# Antibody mutations against a Pirellulaceae DUF4404 domain-containing protein

Target sequence: MEDKLSELRQTLQELQKELRDVDQLDDETRGRLEGVMESINDALHREDTAALAHPSLRETLEERSSHLEDTSYPSLTRVLNNLADILGNSGL

Starting antibody Fv, with heavy (HC) and light (LC) chains each numbered sequentially: VH: QVQLVQSGAEVKKPGASVKVSCKAFGYISPSDYIHWVRQAPGQGLEWVGWINLNSGSTNYAQKFQGRVTMTRDTSISTAYMELSRLRSDDTAVYYCARTARLDTNFDIWGQGTMVTVSS VL: DIQMTQSPSSVSASVGDRVTIACRASESILIEVNWYQQRPGKAPQLLIYATNNLQSGVPSRFSGSGSGTDFTLTINSLQPEDFATYYCQQLLLFYSTFGGGTKLEIK

Computed backbone of the complex, before any changes:
């Protein structure tokens, strides 16, 4: 449990850095990913594992990752897929 | 240049609420965050939380959850922090500071607002 | 949450001295550490961001370094205006924590 939460926190940090460093990301994608990050971080802070398991978080990450596959953001896409995979192991 | 200007000092009794304002002058991006940090006399810096000026989304430190409310008025580029059910150990200078987008630092700070809570 | 432990809590030094201030994070993740200077009665000011980048307008006698959980601020050849309180900070998960501060006093 603690190892999975630590991995989740580290992956959120990677996503935050990728979003900061990307300079031509469309506003909708940036806004949706910031929203997911805020939701995951709030759930971690409240220790709300049910909120972490909510399918909308994983679905948003997967949809945005698919949206970006045609647009040459390989580092961001890899981080989104990793984050979605961590959330998919929802025994968190 | 960007500046953050805060409302004036407040004196409150225990149990009351206080609302501090932070007005931005100059260019502030809709994706900027306004953070609130407090400092009790002779003590260090303590992070309270943030508000995103565009969306109105907020996030609070666990210690303040349930007692703090952050709001904004985009028409006048102003963020607010309200702290309720004040106690004497809430006596502090309250600062606002901004991060640009998802930057990880506070590059611009307000001048601070002294809030004194005493019987 | 990540705790930031700062040491020493105070240091006395003379103009011209070299001073090193330490900050330790409670866990090793993608830690980026910022450093702030606060003069009495004033708001903090950013000195160093992302561990080792000087903010615009900050003199080159200030430097930051670190890796893992251990980070340092170094001031080479102290000047009279450098006597202040210094804080380290992390802000990578939409939550911030500050070190306890280091007061730098004239000897």
């Amino acid at each position: 449990m603690e190892d999975k939460l630590s991995e989740l926190r580290q992956t959120l940090q990677e996503l935050q850095k990728e979003l900061r460093d990307v300079d031509q990301l469309d506003d909708e994608t940036r806004g949706r990913l910031e929203g997911v990050m805020e939701s995951i971080n709030d759930a971690l802070h409240r220790e709300d594992t049910a909120a972490l398991a909510h399918p909308s978080l994983r679905e948003t990450l997967e949809e945005r990752s698919s949206h970006l596959e045609d647009t040459s953001y390989p580092s961001l896409t890899r981080v989104l897929n990793n984050l979605a995979d961590i959330l998919g192991n929802s025994g968190l | 240049q960007v500046q953050l200007v805060q409302s004036g000092a407040e004196v409150k009794k225990p149990g009351a609420s206080v609302k501090v304002s932070c007005k931005a002058f100059g260019y502030i991006s809709p994706s900027d965050y306004i953070h609130w940090v407090r400092q009790a006399p002779g003590q260090g810096l303590e992070w309270v939380g943030w508000i995103n000026l565009n969306s109105g989304s907020t996030n609070y430190a666990q210690k303040f959850q349930g007692r703090v409310t952050m709001t904004r008025d985009t028409s006048i580029s102003t963020a607010y922090m309200e702290l309720s059910r004040l106690r004497s150990d809430d006596t502090a200078v309250y600062y606002c500071a901004r991060t640009a987008r998802l930057d990880t630092n506070f590059d611009i700070w307000g001048q601070g607002t002294m809030v004194t809570v005493s019987s | 949450d990540i705790q930031m432990t700062q040491s020493p809590s105070s240091v006395s030094a003379s103009v011209g001295d070299r001073v090193t201030i330490a900050c330790r994070a409670s866990e090793s993740i993608l830690i980026e550490v910022n450093w702030y200077q606060q003069r009495p009665g004033k708001a903090p000011q950013l000195l160093i961001y992302a561990t080792n980048n000087l903010q615009s307008g900050v003199p080159s006698r200030f430097s930051g370094s670190g890796s893992g959980t251990d980070f340092t601020l170094t001031i080479n050849s102290l000047q009279p205006e450098d006597f202040a309180t210094y804080y380290c900070q992390q802000l990578l998960l939409f939550y911030s924590t500050f070190g306890g501060g280091t007061k730098l006093e004239i000897k």

Every structure and outcome here is computed, and none is measured.

## Trial 1: LC tyrosine 95 to phenylalanine

Problem: What does removing this hydroxyl from CDR-L3 do?

Solution: Predicted affinity is about the same as for the parent, meaning the best design so far, here the starting one. Neither has a reliable binding pose, so there are no contacts to compare. LC Tyr95 stays.

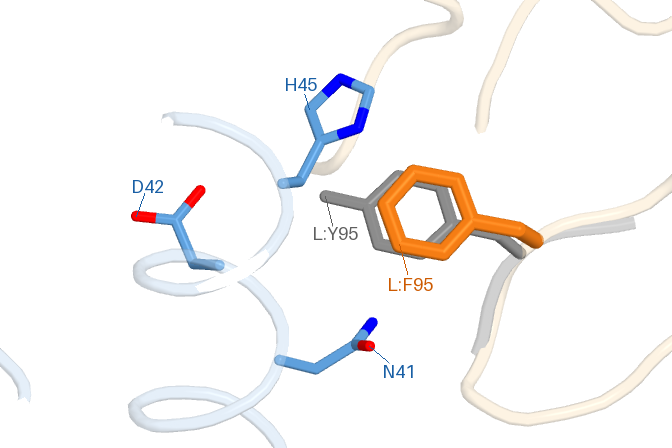
LC tyrosine 95 to phenylalanine, with the old side chain gray, the new one orange, and target Asn41, Asp42 and His45 blue. Throughout, dashed lines are the polar contacts of just the one model drawn; some don't hold up in repeat predictions, and the text doesn't count them.

## Trial 2: LC glutamate 32 to tyrosine

Problem: How does an aromatic ring compare with a negative charge in CDR-L1?

Solution: Predicted affinity hardly moves. The antibody's placement is uncertain with either residue, and the mutation is dropped.

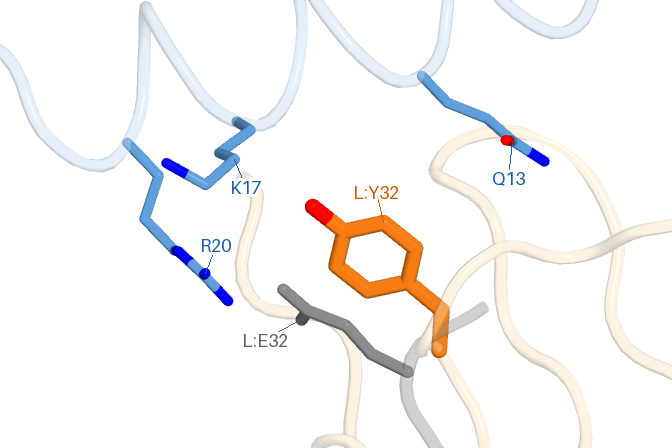
LC glutamate 32 to tyrosine, with target Gln13, Lys17 and Arg20.

## Trial 3: LC leucine 92 to isoleucine

Problem: Does it matter where this CDR-L3 side chain branches?

Solution: The isomers have similar predicted affinity. Neither gives a dependable complex to interpret, so the parent keeps leucine.

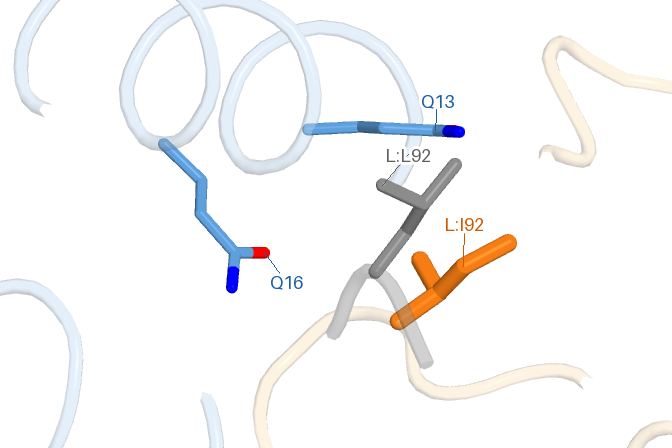
LC leucine 92 to isoleucine, with target Gln13 and Gln16.

## Trial 4: LC phenylalanine 94 to glutamine

Problem: What happens when a polar amide replaces this CDR-L3 ring?

Solution: Predicted affinity stays roughly level. The binding mode is still unresolved, and phenylalanine remains.

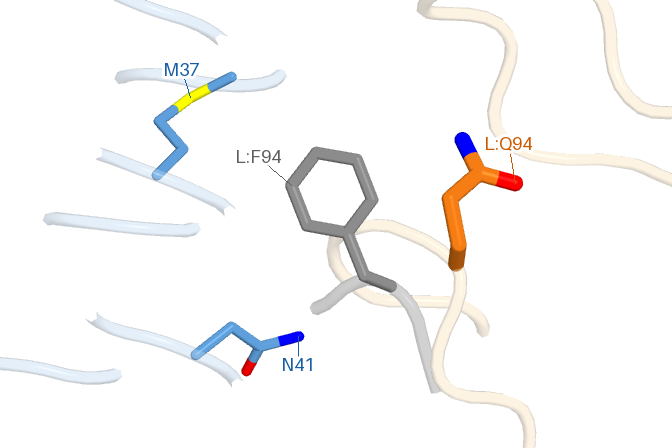
LC phenylalanine 94 to glutamine, with target Met37 and Asn41.

## Trial 5: LC leucine 30 to tyrosine

Problem: What does a larger, aromatic side chain do here in CDR-L1?

Solution: It leaves predicted affinity essentially unchanged and is not kept. Without a credible pose, a tie says little about whether the position could matter in a defined interface.

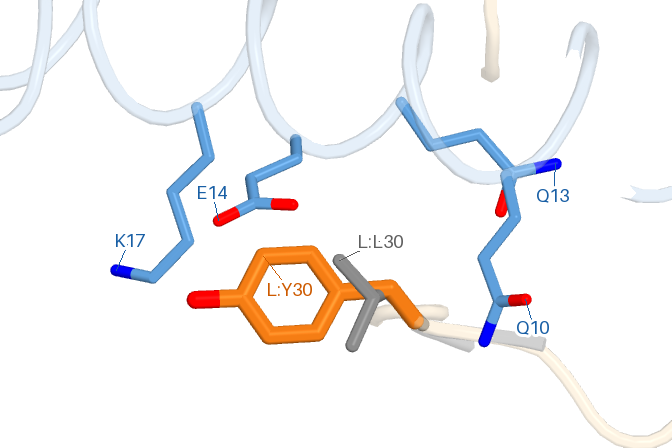
LC leucine 30 to tyrosine, with target Gln10, Gln13, Glu14 and Lys17.

## Trial 6: HC serine 57 to arginine

Problem: What follows from placing a long, positive side chain in CDR-H2?

Solution: Predicted affinity is higher, and this design becomes the parent. The serine version has no trustworthy pose, whereas HC Arg57 rests against target Glu38, forms a salt bridge with it and hydrogen bonds to target Ser39. Reaching this acidic stretch of helix with a polar partner plausibly helps settle the antibody in place.

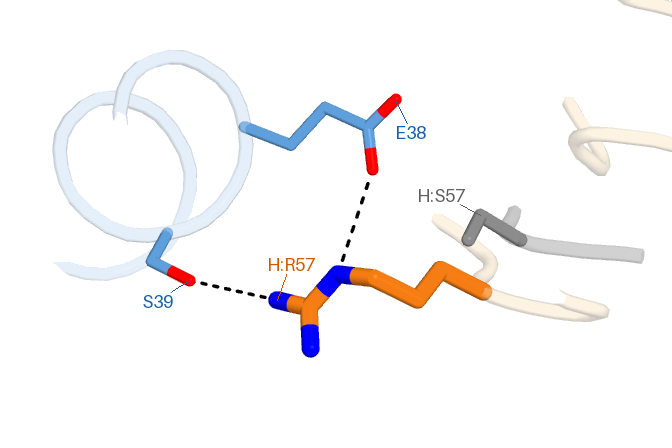
HC serine 57 to arginine, with target Glu38 and Ser39.

## Trial 7: HC arginine 101 to tryptophan

Problem: How does trading a positive charge for a broad ring play out in CDR-H3?

Solution: The mutation gives higher predicted affinity and is carried forward. Arginine forms a salt bridge with target Glu34 but also lies against the like-charged target Arg30. Tryptophan still touches both and extends to target Leu19 and Leu25. HC Tyr33 and Asn52 gain hydrogen bonds to target Glu34, while HC Leu102 loses contact with it. Added hydrophobic contact and relief of repulsion probably outweigh the lost salt bridge.

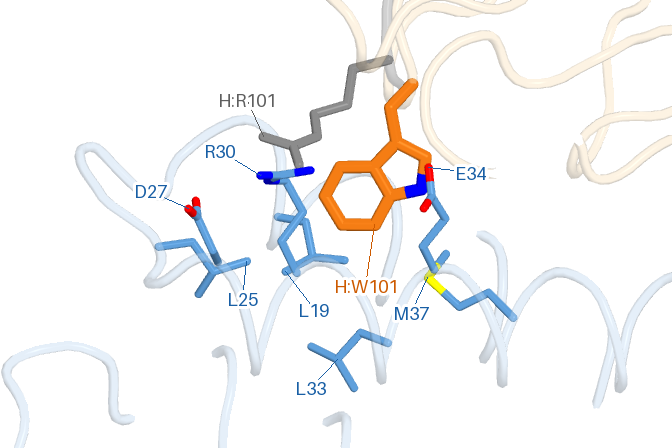
HC arginine 101 to tryptophan, with target residues including Leu19, Leu25, Arg30 and Glu34.

## Trial 8: HC leucine 102 to glutamine

Problem: What if the next CDR-H3 residue becomes polar?

Solution: Predicted affinity is lower, so leucine stays. Leucine nestles against target Leu19 and Arg20, while glutamine instead hydrogen bonds to the backbone of target Leu19 and Val22. HC Thr104 also gains contact with target Gln16. In this parent, the new bonds apparently do not repay the lost packing and the cost of stripping water from an amide.

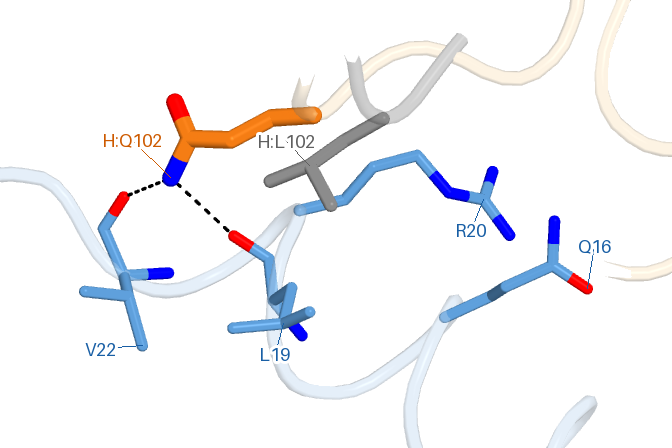
HC leucine 102 to glutamine, with target Gln16, Leu19, Arg20 and Val22.

## Trial 9: HC tryptophan 101 to lysine

Problem: How does a flexible, positive side chain compare with this CDR-H3 ring?

Solution: Lysine has lower predicted affinity, and tryptophan is retained. The ring's contacts with target Leu19, Leu25, Arg30 and Glu34 disappear, and lysine finds no lasting partner. HC Tyr33 and Asn52 lose their hydrogen bonds to target Glu34, although HC Leu102 picks up contacts with target Gln16, Glu34 and Met37. Since arginine also trails tryptophan, this site seems to prefer a broad nonpolar surface to a positive charge.

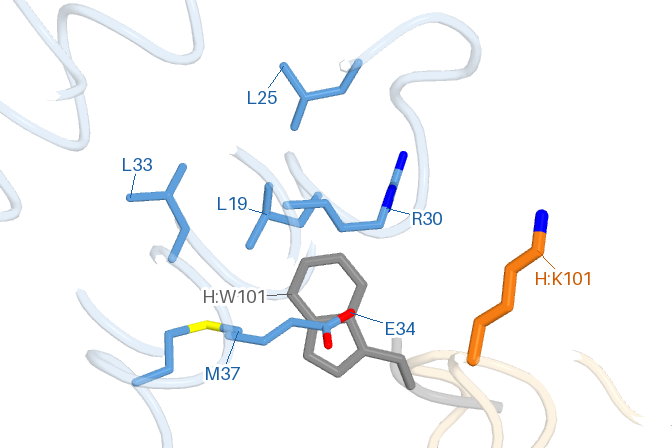
HC tryptophan 101 to lysine, with target residues including Leu19, Leu25, Arg30 and Glu34.

## Trial 10: LC asparagine 52 to aspartate

Problem: What does adding a negative charge to CDR-L2 do?

Solution: Little changes in predicted affinity, and the parent stands. Neither residue consistently touches the target, which may explain the tie. Elsewhere, HC Asn59 gains a hydrogen bond to target Asp42, and HC Arg57 loses its packing against target Glu38.

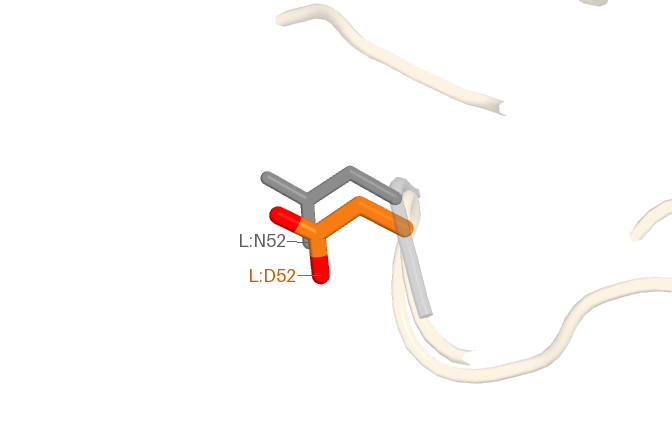
LC asparagine 52 to aspartate, with no target residue near enough to show.

## Trial 11: HC threonine 104 to tryptophan

Problem: What is the effect of much more bulk at this CDR-H3 position?

Solution: Predicted affinity is far higher, making this the new parent. Threonine only grazes target Gln16 and Arg20. Tryptophan lies across target Gln16, Leu19 and Arg20 and hydrogen bonds to the backbone of that glutamine. The indole probably fills space that threonine leaves open, while offering its NH as a donor.

Elsewhere, HC Asn52 gains a hydrogen bond to target Glu38, HC Trp101 meets target Met37, and LC Glu27 meets target Arg9. The LC Leu93 backbone loses its bond to target Asn41.

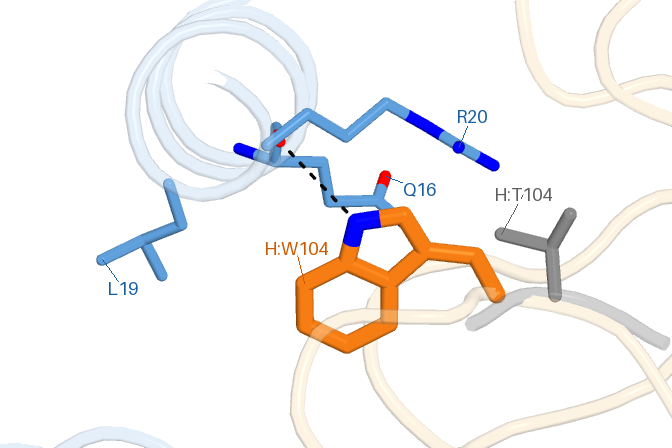
HC threonine 104 to tryptophan, with target Gln16, Leu19 and Arg20.

## Trial 12: HC asparagine 52 to arginine

Problem: How does the design respond to another arginine in CDR-H2?

Solution: Predicted affinity is far lower, and the mutation is discarded. Asparagine hydrogen bonds to target Glu34 and Glu38, but with arginine the antibody can no longer be placed reliably, so contacts cannot show the cause. Arginine may be too large for a space that suits a short amide, despite its complementary charge.

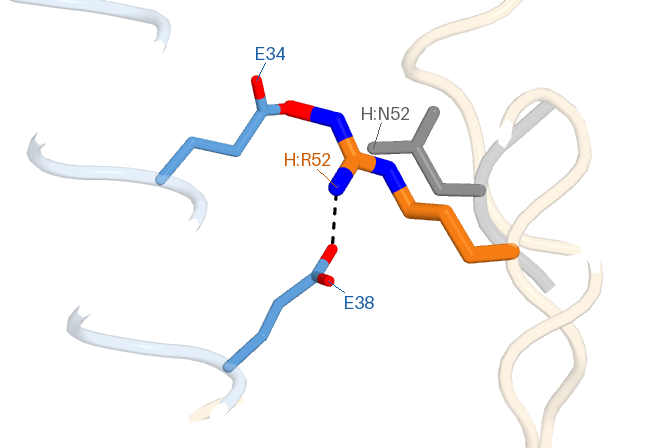
HC asparagine 52 to arginine, with target Glu34 and Glu38.

## Trial 13: HC leucine 102 to glutamine

Problem: What does this CDR-H3 mutation do now that HC Trp104 is present?

Solution: This time predicted affinity is about level, and leucine stays. Glutamine again bonds to the backbone of target Leu19 and Val22, but now also preserves leucine's packing against target Leu19. HC Trp101 gains contact with that residue, while HC Trp104 loses contact with target Arg20. The preserved packing may explain why the earlier penalty disappears: a mutation's effect can depend on its neighbors.

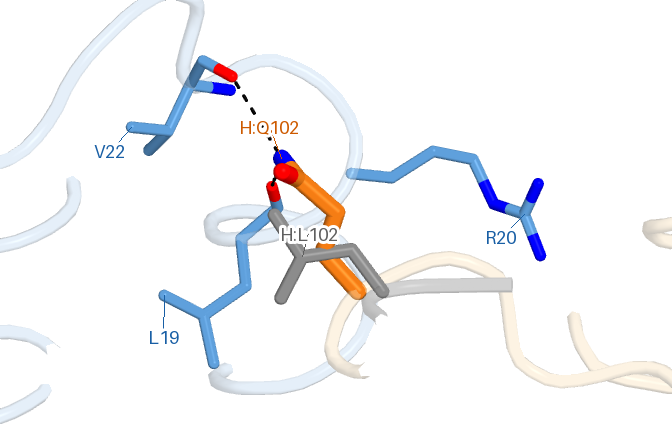
HC leucine 102 to glutamine, with target Leu19, Arg20 and Val22.

## Trial 14: LC leucine 30 to asparagine

Problem: What happens when this CDR-L1 leucine gives way to an amide of similar shape?

Solution: The result is much lower predicted affinity, so leucine is kept. Both residues bond through their backbone to target Gln13. Leucine also lies along target Gln13, Glu14 and Lys17, whereas asparagine packs against only the first and hydrogen bonds to the lysine. Among other shifts, HC Trp104 loses its bond to the target Gln16 backbone and its contact with target Leu19. Leucine may work by covering the nonpolar stems of these long polar side chains.

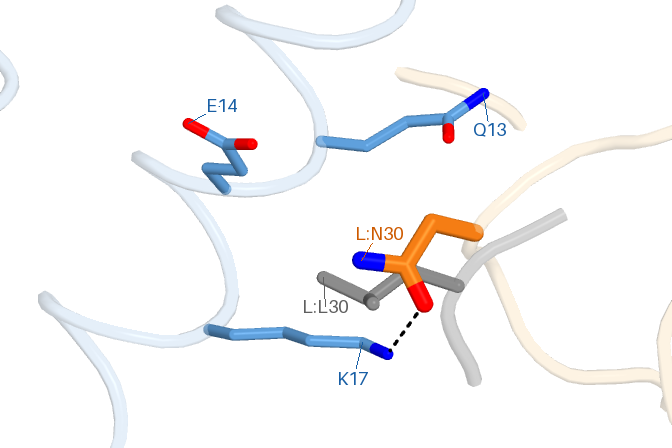
LC leucine 30 to asparagine, with target Gln13, Glu14 and Lys17.

## Trial 15: LC asparagine 52 to aspartate

Problem: How does this CDR-L2 charge fare in the current parent?

Solution: Once more, predicted affinity is about the same. Neither side chain holds a contact with the target, and asparagine remains.

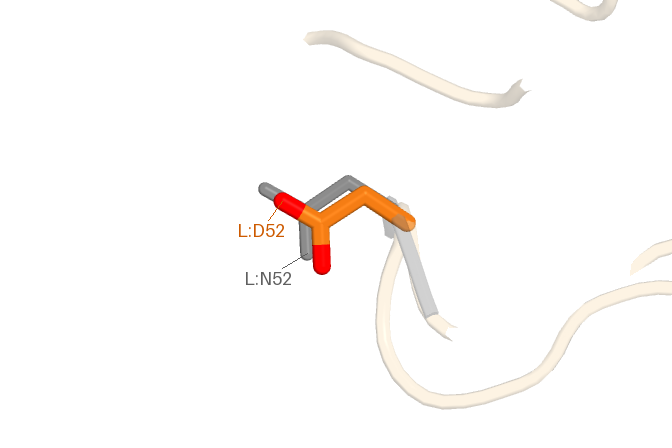
LC asparagine 52 to aspartate, with no target residue within drawing range.

## Trial 16: LC leucine 93 to valine

Problem: What does shortening this hydrophobic CDR-L3 side chain do?

Solution: It makes predicted affinity far lower and is not adopted. Leucine fits against target Leu12, Gln16, Met37 and Asn41. Valine loses the packing against target Gln16, although its backbone bonds to that residue and to target Asn41. HC Asn52 and Trp104 lose their respective hydrogen bonds to target Glu38 and Gln16, and LC Phe94 loses contact with target Met37. Leucine's reach may help keep both antibody chains seated.

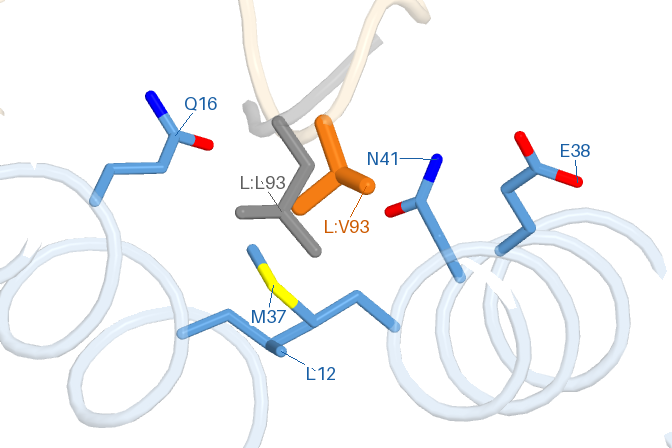
LC leucine 93 to valine, with target Leu12, Gln16, Met37, Glu38 and Asn41.

## Trial 17: HC tryptophan 104 to serine

Problem: How does a small, hydroxyl-bearing residue compare with this CDR-H3 ring?

Solution: With serine, predicted affinity is much lower, so tryptophan stays. Serine hydrogen bonds to target Gln16 and Arg20 but gives up the ring's packing against them and target Leu19. Surrounding contacts also shift, with HC Trp101 trading target Met37 for Leu19 and Leu25. Serine and threonine both fall well short, suggesting that hydrogen bonds alone cannot replace the ring's coverage.

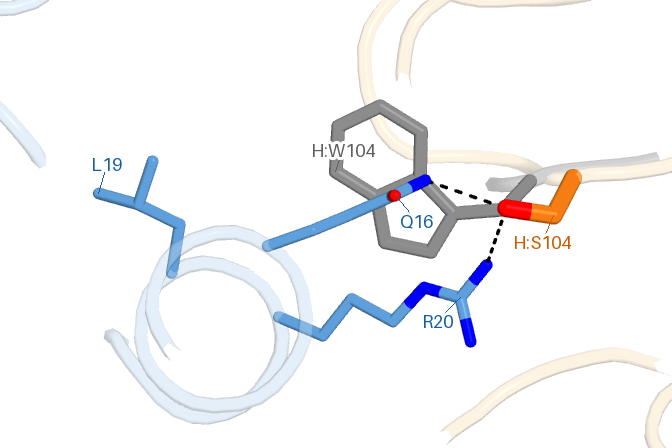
HC tryptophan 104 to serine, with target Gln16, Leu19 and Arg20.

## Trial 18: HC arginine 57 to asparagine

Problem: What happens when a neutral amide replaces this CDR-H2 charge?

Solution: Predicted affinity is practically unchanged, and the parent keeps arginine. The salt bridge to target Glu38 becomes a hydrogen bond, and the LC Leu93 backbone gains a bond to target Gln16. In this parent, a neutral polar partner for the glutamate appears sufficient.

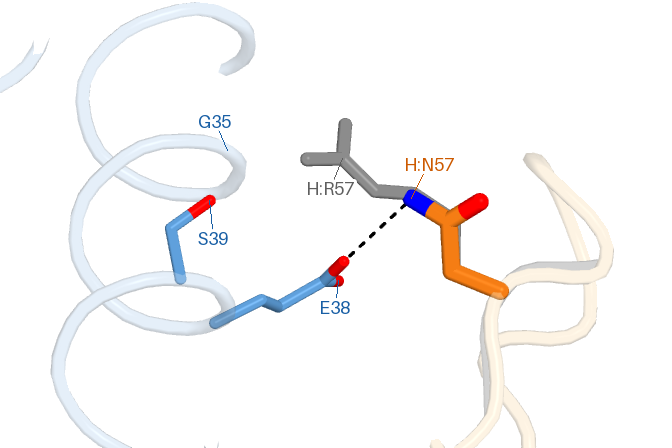
HC arginine 57 to asparagine, with target Gly35, Glu38 and Ser39.

## The resulting design and what the predictions favor

The best design comes from trial 11 and combines HC serine 57 to arginine, arginine 101 to tryptophan and threonine 104 to tryptophan. Its predicted affinity is far higher than at the start, and its interface is modelled with moderate confidence.

Final sequence: VH: QVQLVQSGAEVKKPGASVKVSCKAFGYISPSDYIHWVRQAPGQGLEWVGWINLNSGRTNYAQKFQGRVTMTRDTSISTAYMELSRLRSDDTAVYYCARTAWLDWNFDIWGQGTMVTVSS VL: DIQMTQSPSSVSASVGDRVTIACRASESILIEVNWYQQRPGKAPQLLIYATNNLQSGVPSRFSGSGSGTDFTLTINSLQPEDFATYYCQQLLLFYSTFGGGTKLEIK

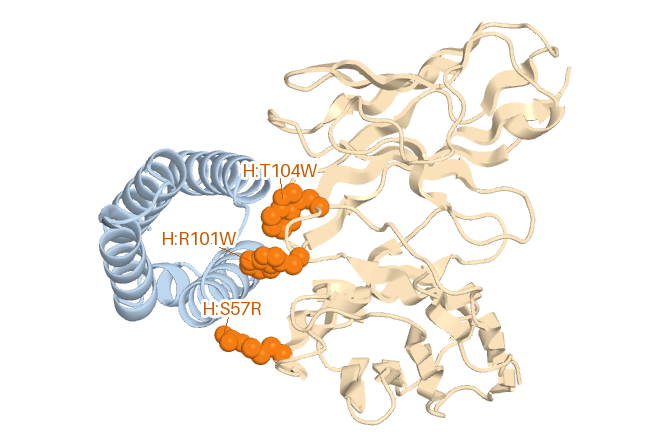
The whole final complex, with the target pale blue, the antibody pale orange and side chains that differ from the start as orange spheres.

On this largely helical site, the predictions favor broad hydrophobic coverage. That means tryptophan at HC 101 against target Arg30, Glu34 and Met37, and at HC 104 across target Gln16, Leu19 and Arg20. It also means leucine at LC 30 along target Gln13, Glu14 and Lys17, and at LC 93 among target Leu12, Gln16, Met37 and Asn41.

For target Glu34 and Glu38, they favor polar partners that fit: a compact asparagine at HC 52, and arginine or asparagine at HC 57. Leucine is the safer choice at HC 102, while LC 52 accepts asparagine or aspartate.

The predictions argue against arginine at HC 52, positive charge at HC 101, small polar residues at HC 104, asparagine at LC 30 and valine at LC 93. In these trials, giving up close packing for new hydrogen bonds repeatedly comes with lower predicted affinity.